# A nanobody against the TusC homolog of Paraphotobacterium marinum

An arginine projects from one helix of this target, the TusC homolog of *Paraphotobacterium marinum*, alongside two leucines and a tyrosine. Nearby, a serine-bearing helix runs into an acidic loop, completing the site. Every structure and binding effect described here is computed, and none has been measured.

Target: MRIKCYVRIFINGGSGGTVLRDIGFIFTTPPYFDNYARDGFDMLLSIASYTDNIKVFFVENAVLQLIKNQKANQIMYQDYLSKIRLLELYEIQQIFVCKDAINKRNLSRDCIYLIDDMKIVNQTIINNEIRLCKKILRF

Starting nanobody: DVQLVESGGGVVQPGGSLRLSCVASGYTLGAVIYGWYRQAPGKEREKVAHIFWGGGTRYADSAKGRFTISRDESKNTVYLQMNSLRPEDTAAYYCRAGGIDPDGDYWGQGTLVTVSS

Backbone model:
């Protein structure tokens, strides 16, 4: 029951005649709970191998998953590079990082590893993108 | 040293079919993804189809319903079956293998597909 305990599924009802296509993956937990992040990431890749209609959100404590950790832990740094490489390999292009969560934690852009497809945007933009998703999976 | 060799290209009439093959040799690490890409003269290279290590497949909108990517692990070969070919499918087709190691991205030399009436 690990996935059920850590995953909340929300199905958006749609907006009139608009066809909602994307599955949103919202990451909220910090990196030191590997089971949560690993299960969510594994589910993301499993679904992404069959569809391009994916949005990924790093909000709240999940922005800590993106921190450069070159001084403290080589193993965590290599694990993060593998995750970034997999996002690139799967060509996941709609990736949103909450600017407000970064600022609240006194992080700078230089502290965070970003790839070209990652967009740092405020929570209002993130909320709007979430509402456009057909299905939401939260980790 | 990894090499990818494409074959099966040629000239075909609209509505015809071709099967492209990509044989990987010297590959000692498993690829996470194999893909077919294409590039027409003067255009940017574009994705056609991907097959992932777990067997999942993805297609560009232009290829859905007409093209099928598949893999024969015993022959270390990836295929692209192309049906209902159109003149706009005319391009050089490239095979790609990508792995976790960023230095492990490999591309073939390409095979030319021409669809002409």
């Amino acid at each position: 029951m690990r996935i059920k305990c850590y995953v909340r599924i929300f199905i958006n009802g749609g907006s009139g005649g608009t066809v909602l296509r994307d599955i949103g993956f919202i990451f909220t937990t910090p990196p030191y709970f590997d089971n949560y992040a690993r299960d969510g990431f594994d589910m993301l890749l499993s679904i992404a191998s069959y569809t391009d209609n994916i949005k990924v959100f790093f909000v709240e404590n999940a922005v800590l998953q993106l921190i450069k950790n070159q001084k403290a832990n080589q193993i965590m740094y290599q694990d993060y590079l593998s995750k970034i490489r997999l996002l690139e390999l799967y060509e996941i292009q709609q990736i949103f990082v909450c600017k407000d969560a970064i600022n609240k934690r006194n992080l700078s852009r230089d502290c965070i590893y970003l790839i070209d497809d990652m967009k740092i945007v405020n929570q209002t933009i993130i909320n709007n993108e979430i509402r456009l998703c057909k299905k939401i999976l939260r980790f | 040293d990894v090499q990818l060799v494409e074959s099966g290209g040629g000239v075909v009439q609209p509505g015809g079919s071709l099967r492209l093959s990509c044989v990987a040799s010297g590959y000692t690490l498993g690829a996470v993804i194999y893909g077919w890409y294409r590039q027409a003269p003067g255009k940017e290279r574009e994705k056609v189809a991907h097959i992932f290590w777990g067997g999942g497949t993805r297609y560009a909108d232009s290829a859905k319903g007409r093209f099928t990517i598949s893999r024969d692990e015993s022959k270390n070969t990836v295929y692209l079956q192309m049906n209902s070919l159109r003149p706009e499918d005319t391009a050089a087709y490239y095979c790609r293998a990508g792995g976790i190691d960023p230095d492990g991205d490999y591309w073939g030399q390409g095979t030319l597909v021409t669809v002409s009436s």

Numbering is sequential along each chain, rather than by an antibody scheme. Replacements are always in the binder, and each variant is compared with the parent sequence, the best design so far.

## CDR2 and the serine helix

We begin with G54→N + R58→K. The glycine has no steady contact, while the arginine lies across target S49 to D52, pairing with D52 and hydrogen-bonding to the backbones of A48 and Y90. The combination is expected to improve binding. K58 keeps those interactions and also packs against A48, while binder N54 and W53 gain hydrogen bonds to target S49 and Y90, respectively. These added bonds may explain the gain, and both replacements are carried forward.

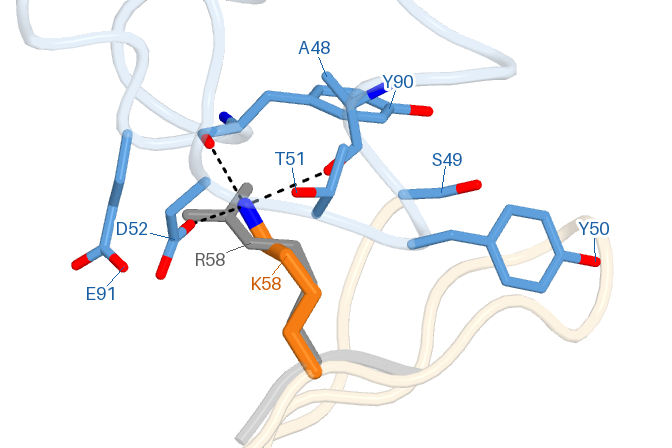
R58→K beside target A48 to D52, Y90 and E91, with the old side chain gray, the new one orange and target residues blue. The close-ups each come from a single predicted structure, whose polar contacts are dashed; the discussion ignores those that don't recur across predictions.

F52→I + K58→R changes the ring resting on target S49 and Y90, and the lysine paired with D52. The predicted consequence is much worse binding, with no reliable docking. Since the starting design accommodates R58, I suspect the lost ring, though it is not tested alone.

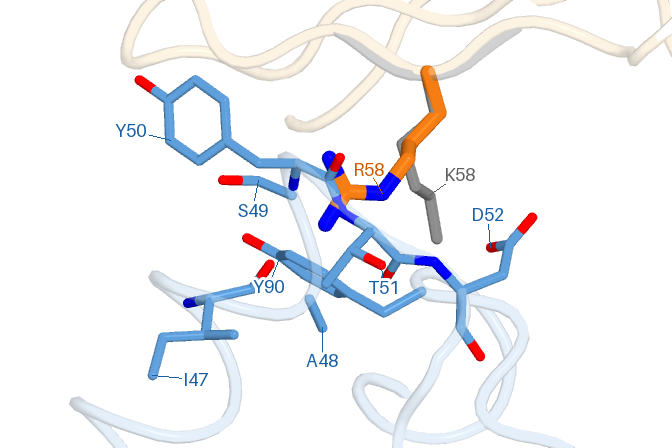
K58→R overlaid on the parent's pose, near target I47 to D52 and Y90.

N54→K replaces the amide bonded to target S49. In its presence, modelled binding appears greatly diminished. The lysine only grazes target Y50, and binder K47 loses its salt bridge to target D52. A long, charged side chain seems a poor substitute for the short amide.

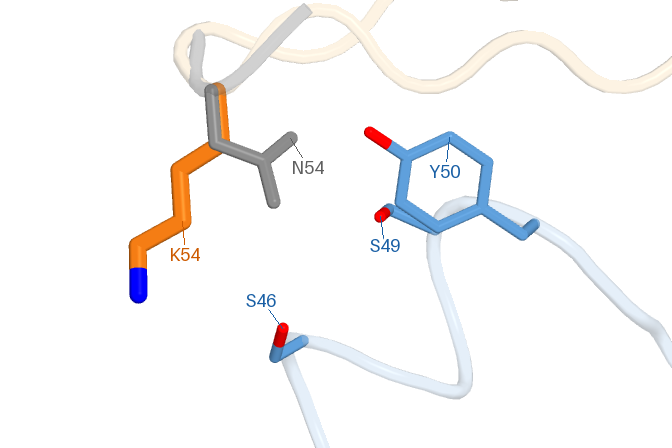
N54→K near target S46, S49 and Y50.

## The arginine and the CDR2 turn

D105→L removes the CDR3 carboxylate paired with target R85. It is worth a look because it sharply impairs predicted binding. No credible pose emerges, probably because leucine cannot balance the arginine's charge.

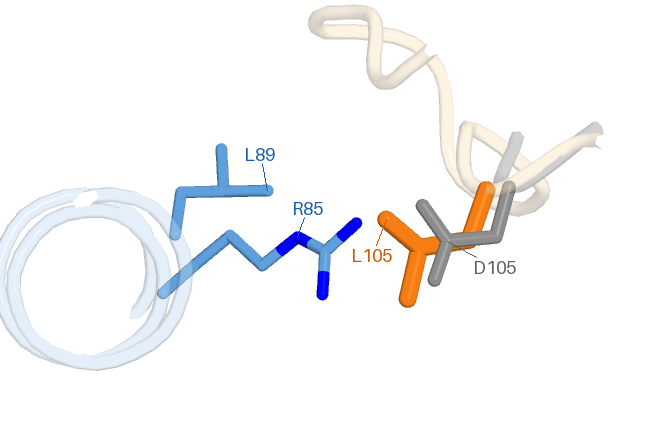
D105→L overlaid on the parent's pose, near target R85 and L89.

N54→M + G56→K alters the partner of target S49 and a glycine that skims S49 and Y50. This is expected to weaken binding severely, and the complex cannot be placed with confidence. Either the missing amide or new bulk in the turn could be responsible.

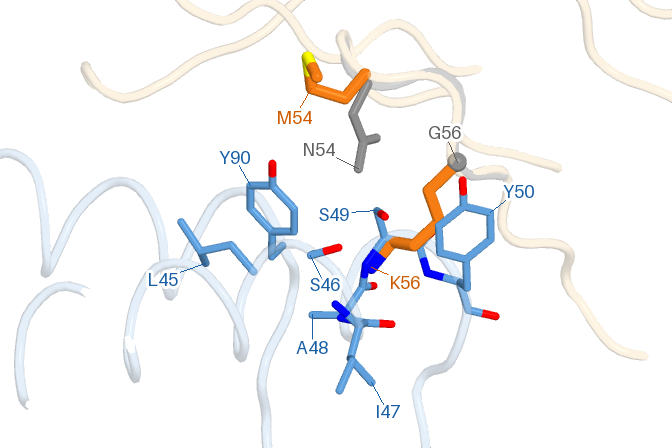
N54→M + G56→K overlaid on the parent's pose, near target L45 to Y50 and Y90.

G56→L + D105→N changes that same glycine and the acid facing target R85. Here predicted binding worsens greatly, again without a dependable pose. Asparagine preserves the acid's shape but lacks its charge, which fits a need for the salt bridge, although L56 may also contribute.

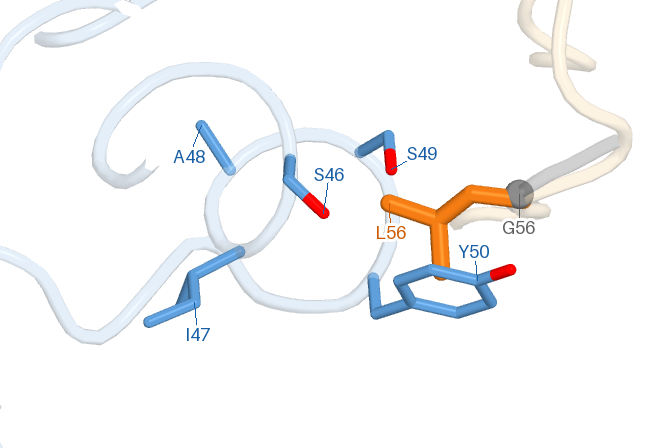
G56→L overlaid on the parent's pose, near target S46 to Y50.

G56→Q + T57→N replaces the glycine and its neighbour, whose backbone bonds to that of target S49. With these, computed binding appears far weaker, and the docking is uncertain. Glycine may permit a turn that other residues strain, but position 56 never changes alone.

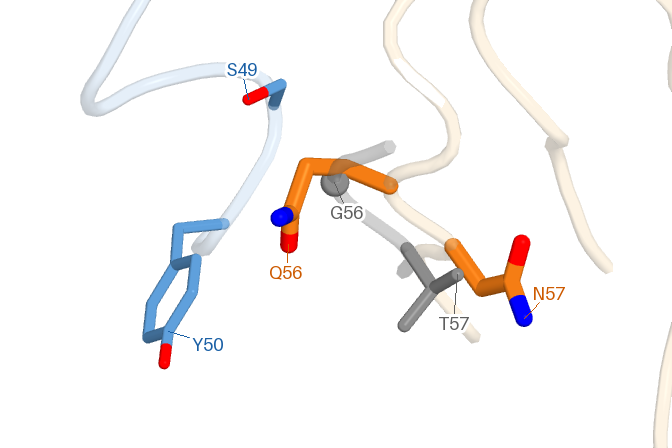
G56→Q + T57→N near target S49 and Y50.

## CDR3 and the edges of the site

D101→S changes an acid that only brushes target R85. It hardly moves predicted binding, and the parent stays. Serine is equally peripheral, suggesting that this charge contributes little.

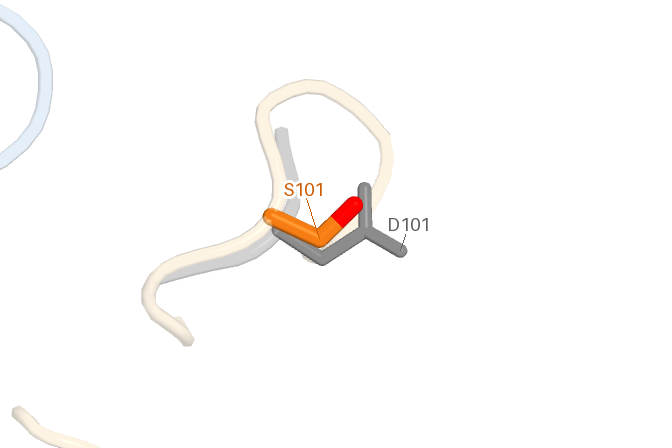
D101→S, with no target residue close enough to draw.

G98→D puts a side chain where glycine lightly touches target R85 and L89. It is expected to weaken binding greatly. The aspartate pairs with R85, and both it and binder I33 pack on L89. However, binder K47 and K58 lose interactions with target D52, as does binder H50 with target E91. The new pair may come at the cost of the fit elsewhere.

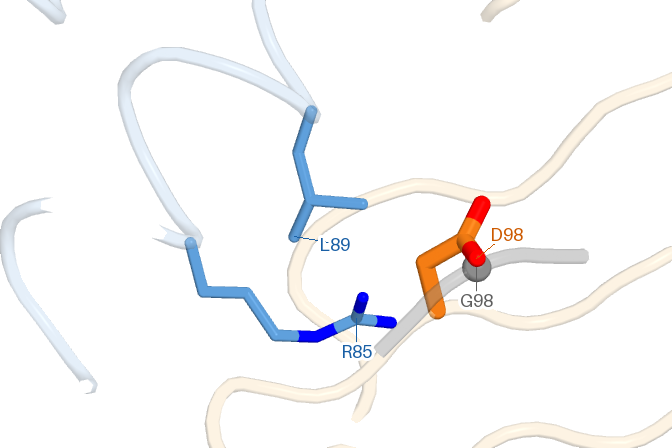
G98→D beside target R85 and L89.

K58→R + P102→Y changes the lysine at target D52 and a proline just reaching R85. Predicted binding holds roughly level, so neither is kept. R58 maintains the salt bridge and backbone bonds, while Y102 remains marginal. Target E91 trades binder K47 and H50 for Y37 and R96, apparently an even exchange.

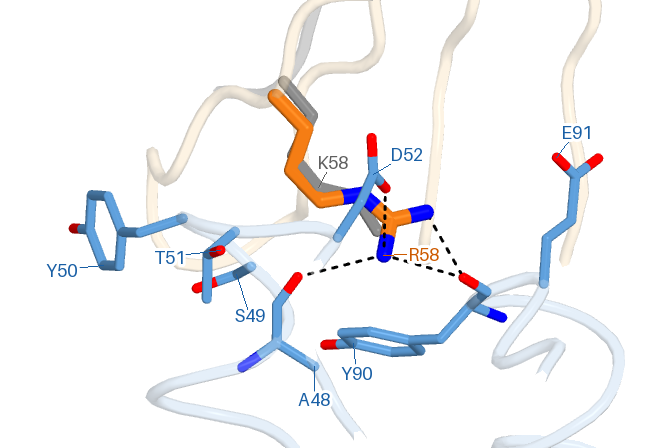
K58→R beside target A48 to D52, Y90 and E91.

N54→D + D101→R alters the amide at target S49 and the peripheral acid near R85. With this pair, modelled binding appears much diminished. D54 still bonds to S49, and R101 grazes target Q78 and R85, but binder K47 loses its bridge to target D52. Either charge change might be unfavourable; the contacts do not settle which.

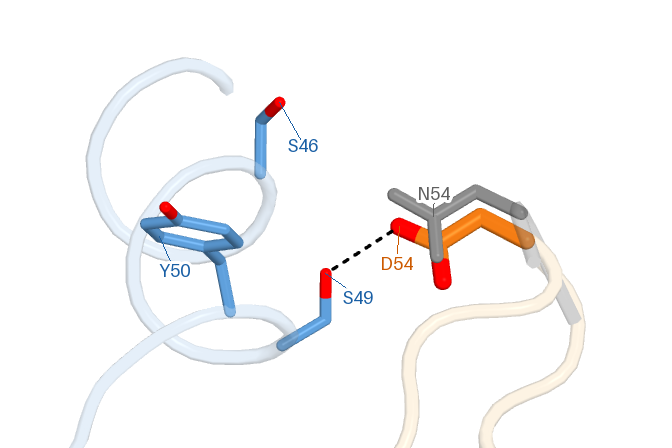
N54→D near target S46, S49 and Y50.

## The leucine and tyrosine patch

V32→M + W53→R + I100→M changes the valine against target L86, L89 and Y90, the tryptophan bonded to Y90, and the isoleucine on L86. Together they impair predicted binding, and the nanobody docks differently. M32 has no stable contact, R53 engages target S49 and Y50, and M100 moves to L45 and S46. Leaving the hydrophobic patch plausibly costs more than these contacts return.

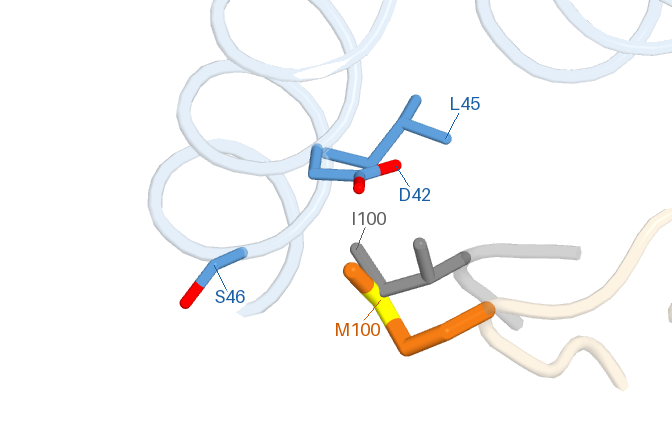
I100→M near target D42, L45 and S46, with the old binder overlaid on the new pose.

I33→M changes a CDR1 residue that scarcely reaches target L89. It is expected to improve binding. Methionine packs against L89, presumably helped by its flexible reach, although binder I100 loses its packing on target L86. This variant becomes the parent.

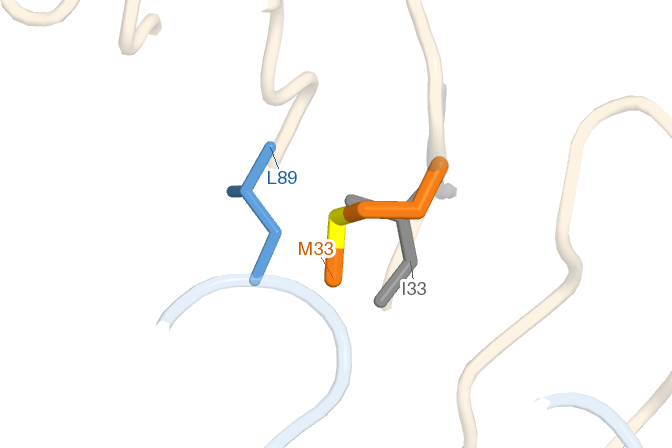
I33→M beside target L89.

T57→S + G98→K replaces the threonine bonded to the target's S49 backbone and the glycine near R85 and L89. Predicted binding worsens. S57 keeps the backbone bond, K98 packs on L89, and binder I100 regains target L86. A positive charge near R85 may be the cost, though the lost threonine methyl could also matter.

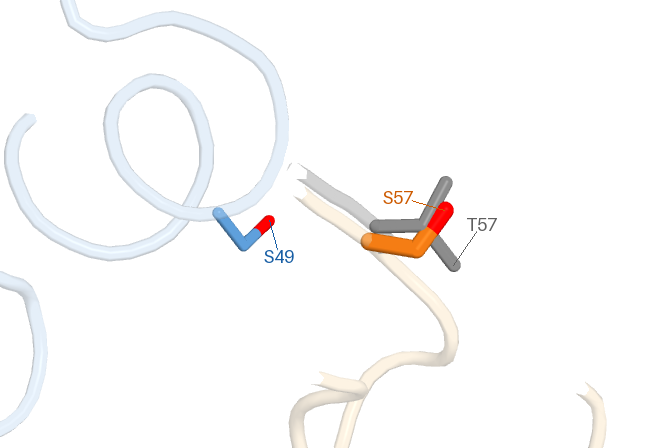
T57→S beside target S49.

M33→L + F52→Y + G98→A changes the methionine on target L89, the ring on S49 and Y90, and the glycine near R85 and L89. With all three, modelled binding appears enhanced. L33 still packs on L89, A98 makes only glancing contact, and Y52 retains the ring's packing while hydrogen-bonding to the L89 backbone. That bond is an attractive explanation, but no variant isolates it. All three are kept.

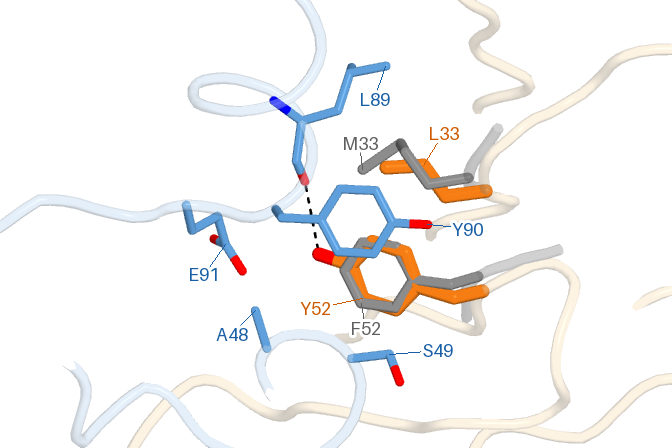
M33→L + F52→Y beside target A48, S49, L89, Y90 and E91.

## What the target asks of a binder

The best design carries I33→L + F52→Y + G54→N + R58→K + G98→A. Its interface is confidently modelled, and its predicted binding is far better than the start's.

Best nanobody: DVQLVESGGGVVQPGGSLRLSCVASGYTLGAVLYGWYRQAPGKEREKVAHIYWNGGTKYADSAKGRFTISRDESKNTVYLQMNSLRPEDTAAYYCRAAGIDPDGDYWGQGTLVTVSS

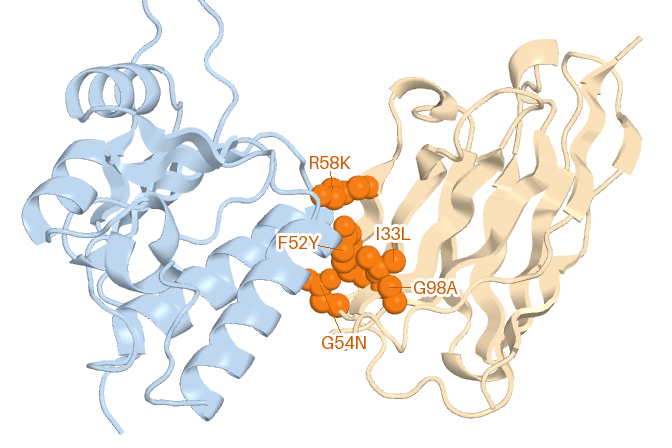
The final complex, with the target pale blue, the binder pale orange and side chains that differ from the start as orange spheres.

The predictions favor nonpolar side chains at binder 32, 33 and 100, covering target L86, L89 and Y90. They favor an aromatic ring at binder 52, with tyrosine able to bond to the target backbone, and W53 bonded to target Y90. Target S49 is best served by the neutral amide of binder N54 and the backbone of residue 57. Lysine or arginine at binder 58 suits target D52, while binder K47 and H50 meet target E91. Target R85 calls for the acid at binder 105.

The models argue against neutralizing binder 105, putting long or charged residues at 54, or placing a charge at 98, where glycine or alanine fits. Keeping G56 is prudent, though that evidence comes only from paired replacements.